# Single-residue swaps in a minibinder against a FeoA-like protein

The target is a ferrous iron transporter FeoA-like domain-containing protein.

Target sequence: MLNTAMAFEKDFSLRGMIPASMLEAGRPMKIVRIQGRDKTRSFLAGLGFTEGSEVTVVSELAGNVIFKIKDARVALGREMASRILVG

Starting binder sequence: SNQEKIRELLKTAVYVLSKKDGGFIFFFSVILVDENGNLFEVFLAIVRKNGKHTLSIETSLSEEKKKKLEKIFKKEFEKQRKLAQ

All structures and binding effects here are computational predictions, not experimental measurements.

## 1. Lys20 to Val

The binding prediction for swapping binder Lys20 to Val is a loss. This loop lysine hydrogen-bonds to target Ser59 and rests against target Ile66. Valine is shorter and has no polar group to make that bond, which may explain why the variant cannot be placed reliably on the target. The starting sequence remains the working design.

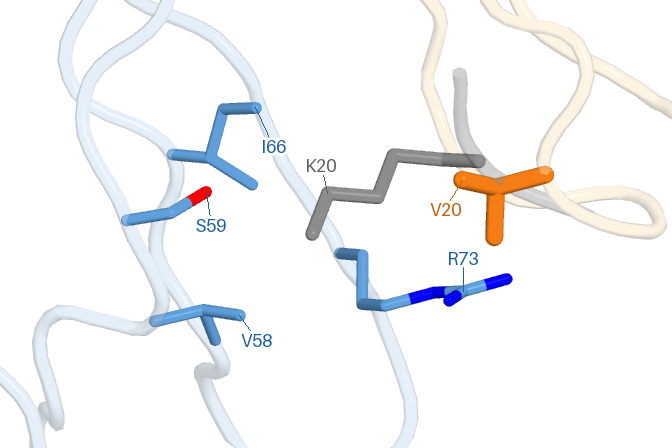
Lys20 to Val, overlaid on the earlier pose, with the old side chain gray, the new one orange, and target Val58, Ser59, Ile66 and Arg73 blue. Each close-up shows one of several predicted models, with close polar atoms joined by dashes; the text follows the consensus of the predictions, so the two can differ.

## 2. Phe24 to Tyr

The Phe24 to Tyr variant should bind less tightly than the working design. In the binder's first strand, Phe24 lies against target Ile66, Arg73 and Ala75. An added hydroxyl may be costly to bury there, although the modelled complex is too uncertain to show it.

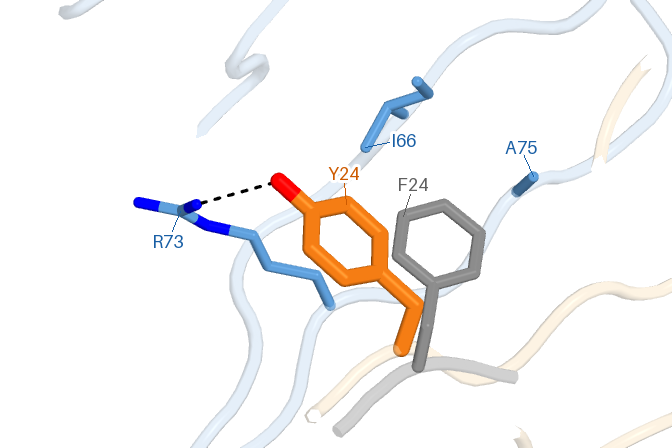
Phe24 to Tyr, with target Ile66, Arg73 and Ala75.

## 3. Phe27 to Trp

The Phe27 to Trp variant is predicted to bind less strongly. Binder Phe27, also in the first strand, contacts target Phe43, Leu47, Leu76 and Met80 while its backbone pairs with target Ala75. No dependable binding arrangement emerges with tryptophan, whose larger ring may crowd this hydrophobic patch.

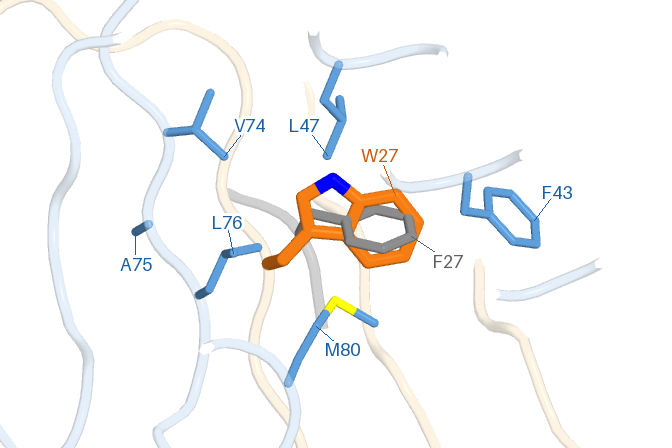
Phe27 to Trp, with target Phe43, Leu47, Ala75, Leu76 and Met80.

## 4. Phe27 to Leu

The Phe27 to Leu variant is expected to bind less avidly than the working design. Leucine remains hydrophobic but replaces a flat ring with a branched side chain, perhaps a poor shape for the same patch. Its contacts cannot be assigned with confidence.

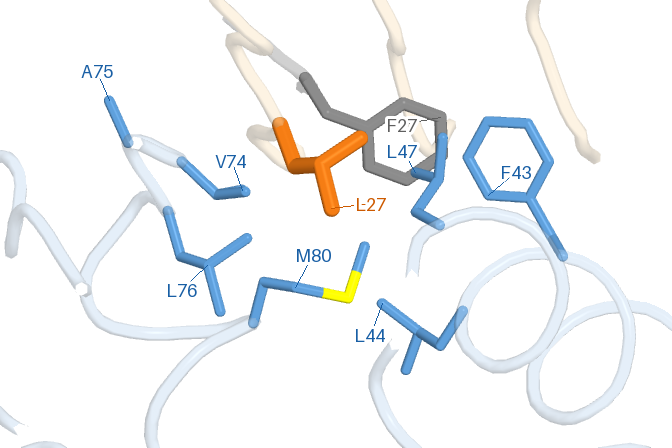
Phe27 to Leu, with target Phe43, Leu44, Leu47, Leu76 and Met80.

## 5. Phe27 to Ala

Predicted binding by the Phe27 to Ala variant far surpasses that of the working design. Alanine touches only target Phe43 in the hydrophobic patch, but keeps the backbone hydrogen bond to target Ala75 and adds one to Gly77. Binder Phe24 gains a backbone bond to target Arg73, and binder Ala45 meets target Phe43.

A small side chain seems to let the binder and target strands pair more fully. This apparently outweighs the lost packing, which includes binder Lys20 against target Ile66 and binder Phe24 against target Ile66 and Ala75. Ala27 enters the working design.

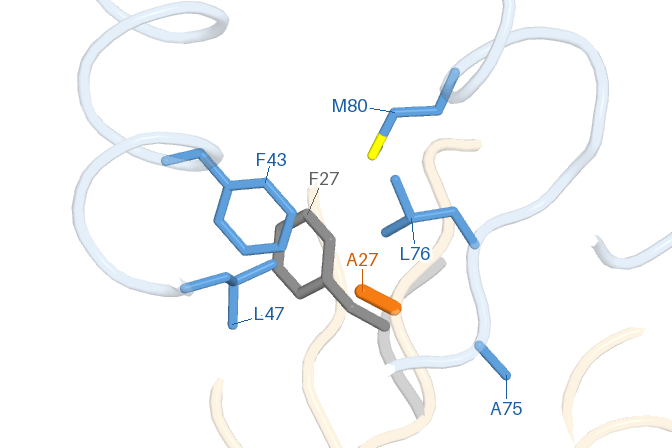
Phe27 to Ala, with target Phe43, Leu47, Ala75, Leu76 and Met80.

## 6. Asp21 to Trp

The computed result for Asp21 to Trp is a loss of binding. The binder's loop aspartate only grazes target Ser59 and Ile66, whereas tryptophan leans on target Leu61. The added contact does not explain the loss; the loop may prefer a small polar residue.

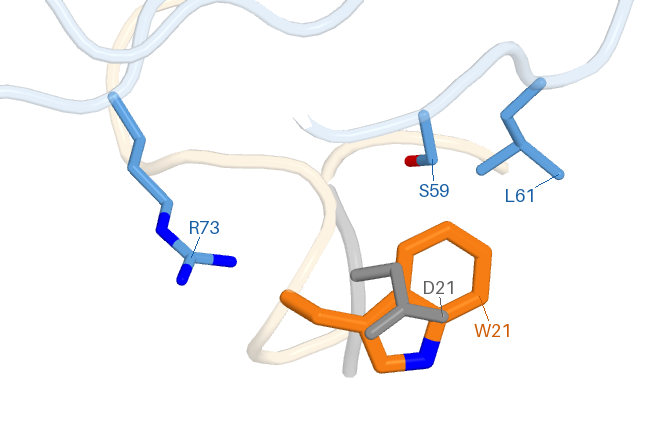
Asp21 to Trp, with target Ser59, Leu61 and Arg73.

## 7. Leu44 to Trp

Swapping binder Leu44 to Trp is expected to make binding much weaker. Either residue at this second-strand position scarcely reaches target Phe43, so the effect looks indirect. Binder Phe26 gains contact with target Ala75, but target Gly77 loses both its backbone bond to binder Ala27 and its contact with binder Phe28. The extra bulk may distort the strand pairing.

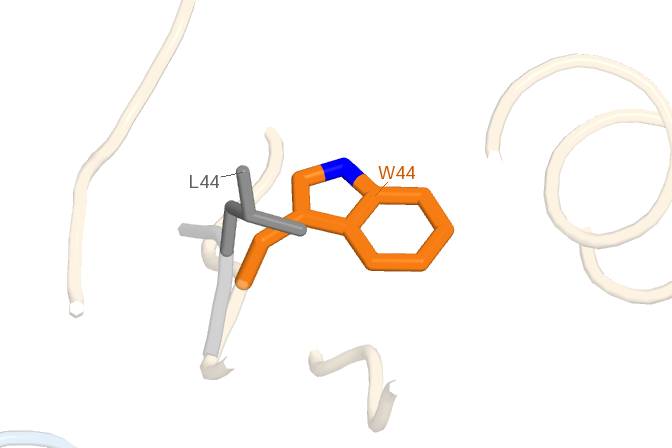
Leu44 to Trp, with no target residue near enough to draw.

## 8. Ala27 to Glu

The Ala27 to Glu variant is predicted to bind far less strongly. Alanine fits beside target Phe43 with backbone bonds to target Ala75 and Gly77, while glutamate yields no trustworthy placement. A longer, charged side chain plausibly suits neither the limited space nor its hydrophobic lining.

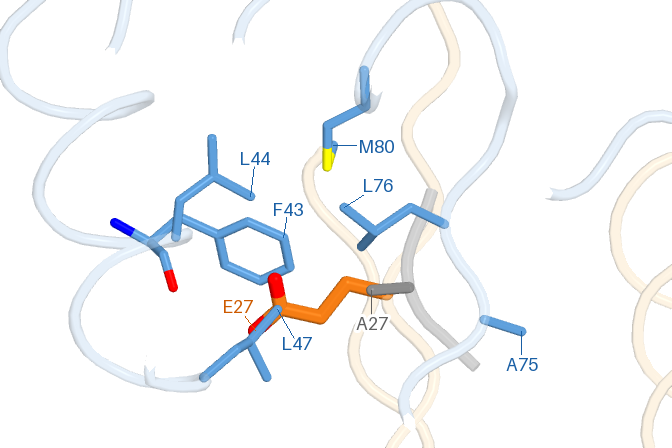
Ala27 to Glu, overlaid on the earlier pose, with target Phe43, Leu47, Leu76 and Met80.

## 9. Ser29 to Tyr

The Ser29 to Tyr variant is expected to bind much less avidly than the working design. In the binder's first strand, serine makes only glancing contact with target Glu79, Met80 and Arg83. There may be too little room for an aromatic ring, though the variant's position on the target is unresolved.

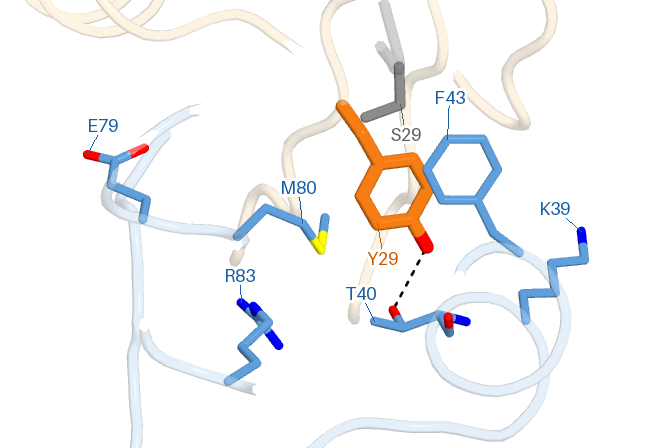
Ser29 to Tyr, with target Phe43, Glu79, Met80 and Arg83.

## 10. Ile25 to Trp

Modelled binding by the Ile25 to Trp variant trails that of the working design by a wide margin. This first-strand position keeps its backbone bonds to target Arg73 and Ala75 and its packing against Val74, and now also reaches target Leu47. These contacts leave the loss unexplained, although accommodating the large ring could introduce strain.

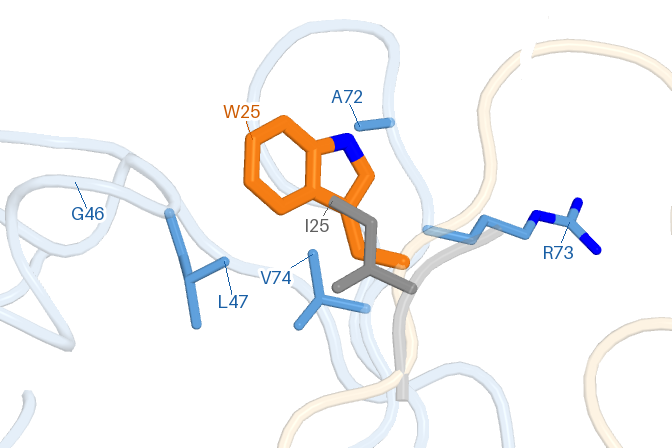
Ile25 to Trp, with target Leu47, Arg73 and Val74.

## 11. Ala45 to Ile

The binding prediction for Ala45 to Ile is a loss. Both residues contact target Phe43 from the binder's second strand. Binder Phe24 regains packing against target Ile66 and Ala75, but the backbone bonds from binder Phe24 to target Arg73 and binder Ala27 to target Gly77 disappear. So does a salt bridge between binder Glu41 and target Arg83. Isoleucine may act as a wedge.

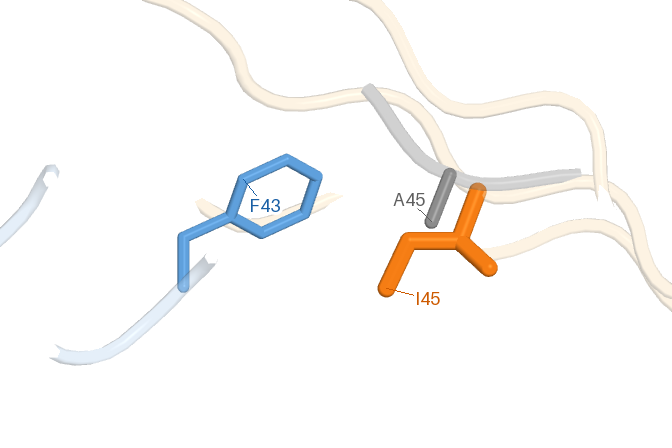
Ala45 to Ile, with target Phe43.

## 12. Phe43 to Val

The binder's Phe43 to Val variant should bind far less tightly, according to the prediction. The second-strand ring spans target Lys39, Thr40, Phe43 and Met80, while valine reaches only the last two. A new hydrogen bond from binder Glu41 to target Thr40 does not compensate, suggesting that these target helices favor broad side-chain coverage.

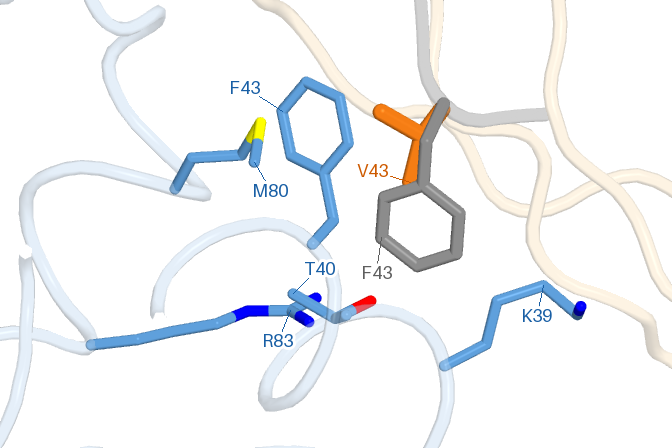
Binder Phe43 to Val, with target Lys39, Thr40, Phe43 and Met80.

## 13. Val16 to Tyr

The Val16 to Tyr variant is predicted to bind much less strongly. Valine, in the binder's first helix, rests on target Leu61. Tyrosine keeps that contact, adds target Asn64, Ile66 and Ala75, and hydrogen-bonds to Asn64 and the Leu61 backbone.

Binder Phe24 gains packing against target Ile66 and Ala75 but loses its backbone bond to Arg73, and binder Tyr15 leaves target Ala62. The new contacts may come at the expense of the overall fit.

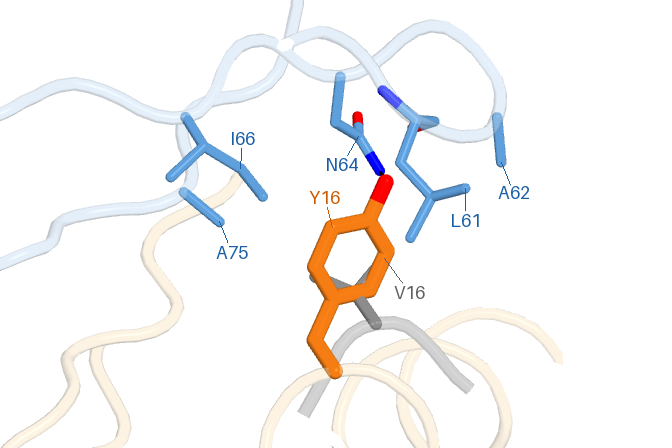
Val16 to Tyr, with target Leu61, Ala62, Asn64, Ile66 and Ala75.

## 14. Phe28 to Asn

The Phe28 to Asn variant is expected to bind far more avidly than the working design. The first-strand ring lies against target Gly77, whereas asparagine only brushes target Phe43, Asn64, Gly77 and Met80. No new bond accounts for the gain, but removing bulk beside the paired strands may ease their fit. Asn28 joins Ala27 in the working design.

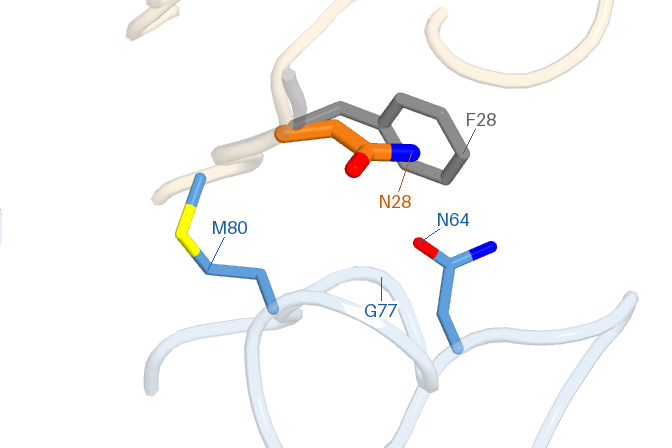
Phe28 to Asn, with target Asn64, Gly77 and Met80.

## 15. Ile25 to Val

Computed binding by the Ile25 to Val variant resembles that of the working design. Valine preserves the backbone bonds to target Arg73 and Ala75 and the contact with Val74, so isoleucine's extra carbon appears dispensable. The working design keeps Ile25.

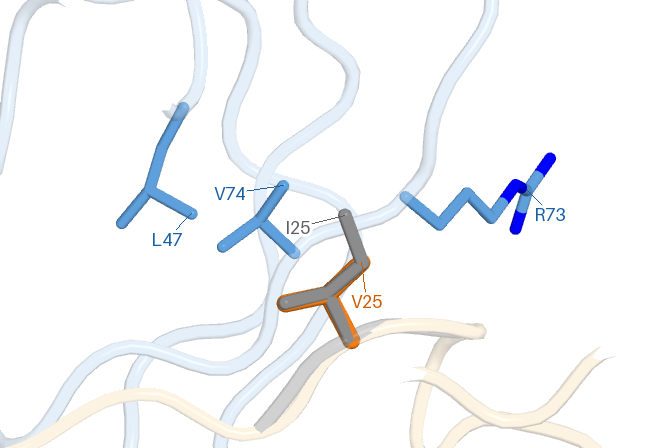
Ile25 to Val, with target Leu47, Arg73 and Val74.

## 16. Ile25 to Asn

The binding prediction for Ile25 to Asn is essentially no change. Although polar, asparagine retains the same contacts with target Arg73, Val74 and Ala75. Together with the valine and tryptophan trials, this suggests a position that works mainly through its backbone, provided the side chain stays modest in size. Ile25 again stays.

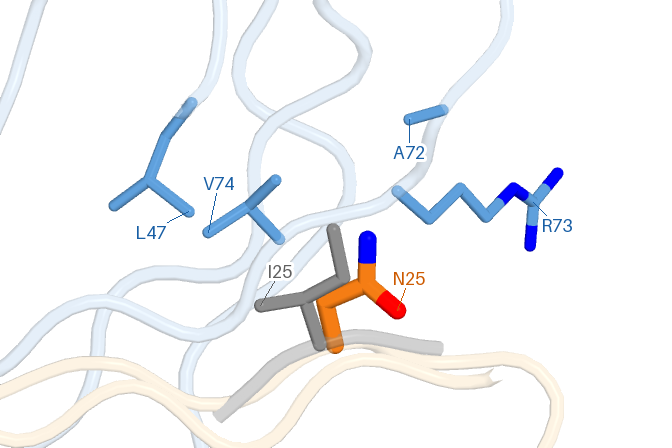
Ile25 to Asn, with target Leu47, Ala72, Arg73 and Val74.

## 17. Glu41 to Trp

The Glu41 to Trp variant is expected to bind less tightly than the working design. Glutamate in the binder's second strand forms a salt bridge with target Arg83, while tryptophan merely skims target Glu79. Losing the charge pair without gaining substantial packing is the likely cost.

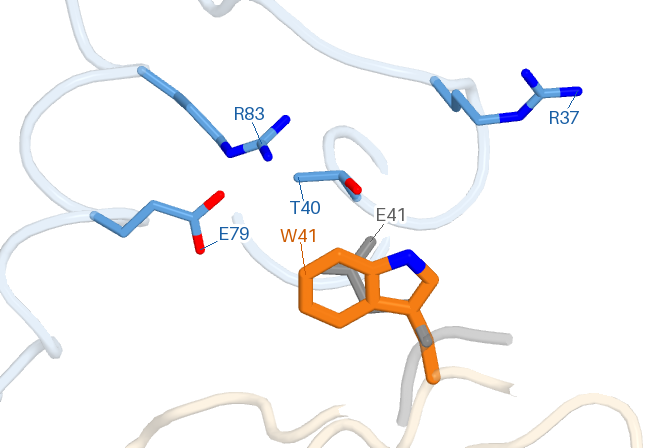
Glu41 to Trp, with target Arg37, Thr40, Glu79 and Arg83.

## 18. Lys20 to Gln

The Lys20 to Gln variant is predicted to bind more strongly. In the working design, this loop lysine no longer holds a consistent target contact. Glutamine hydrogen-bonds to target Arg73, and the backbone of binder Asp21 gains a bond to the same residue. A neutral amide can accept a hydrogen bond from arginine, which lysine would tend to repel, and this may explain the gain. Gln20 is kept.

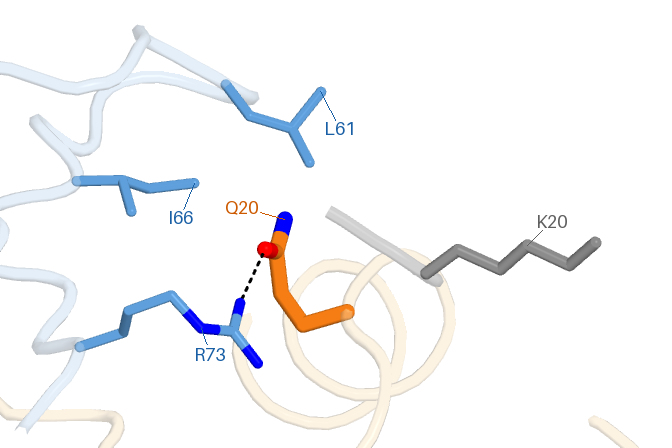
Lys20 to Gln, with target Leu61, Ile66 and Arg73.

## Final design and target preferences

The best design in the series combines Phe27 to Ala, Phe28 to Asn and Lys20 to Gln. It is predicted to bind far better than the start, with a confidently modelled interface.

Final binder sequence: SNQEKIRELLKTAVYVLSKQDGGFIFANSVILVDENGNLFEVFLAIVRKNGKHTLSIETSLSEEKKKKLEKIFKKEFEKQRKLAQ

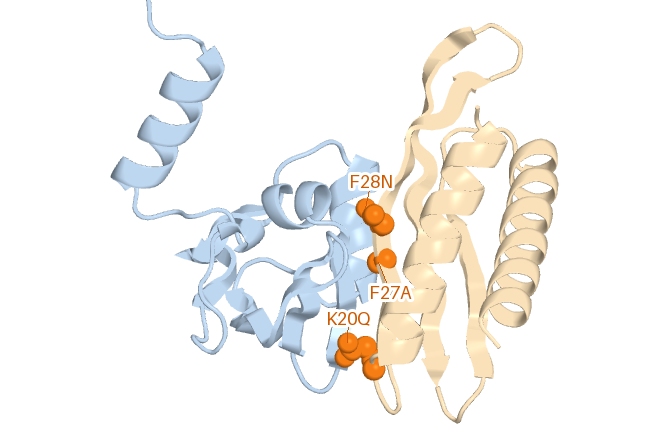
The final complex, with the target pale blue, the binder pale orange and side chains that differ from the start as orange spheres.

The predictions favor a binder strand that pairs with the backbone of target Arg73, Ala75 and Gly77 through binder positions 25 and 27. Among the residues tried, Ala is best at 27, Asn outperforms Phe at 28, and Ile, Val and Asn serve about equally at 25.

Around that strand, they favor hydrophobic packing: binder Phe43 across target Lys39, Thr40, Phe43 and Met80; binder Phe24 against target Ile66, Arg73 and Ala75; and the small binder Ala45 beside target Phe43. Binder Tyr15, Val16 and Lys19 cover target Leu61. Two target arginines take polar partners, Arg73 with binder Gln20 and its loop backbone, and Arg83 with binder Glu41.

The predictions disfavor Glu, Leu or aromatic residues at binder position 27, Tyr at 24, Val at 20 or 43, and added bulk at 16, 21, 25, 29, 41, 44 or 45. Extra side-chain contacts appear to be a poor trade when they cost backbone hydrogen bonds between the strands.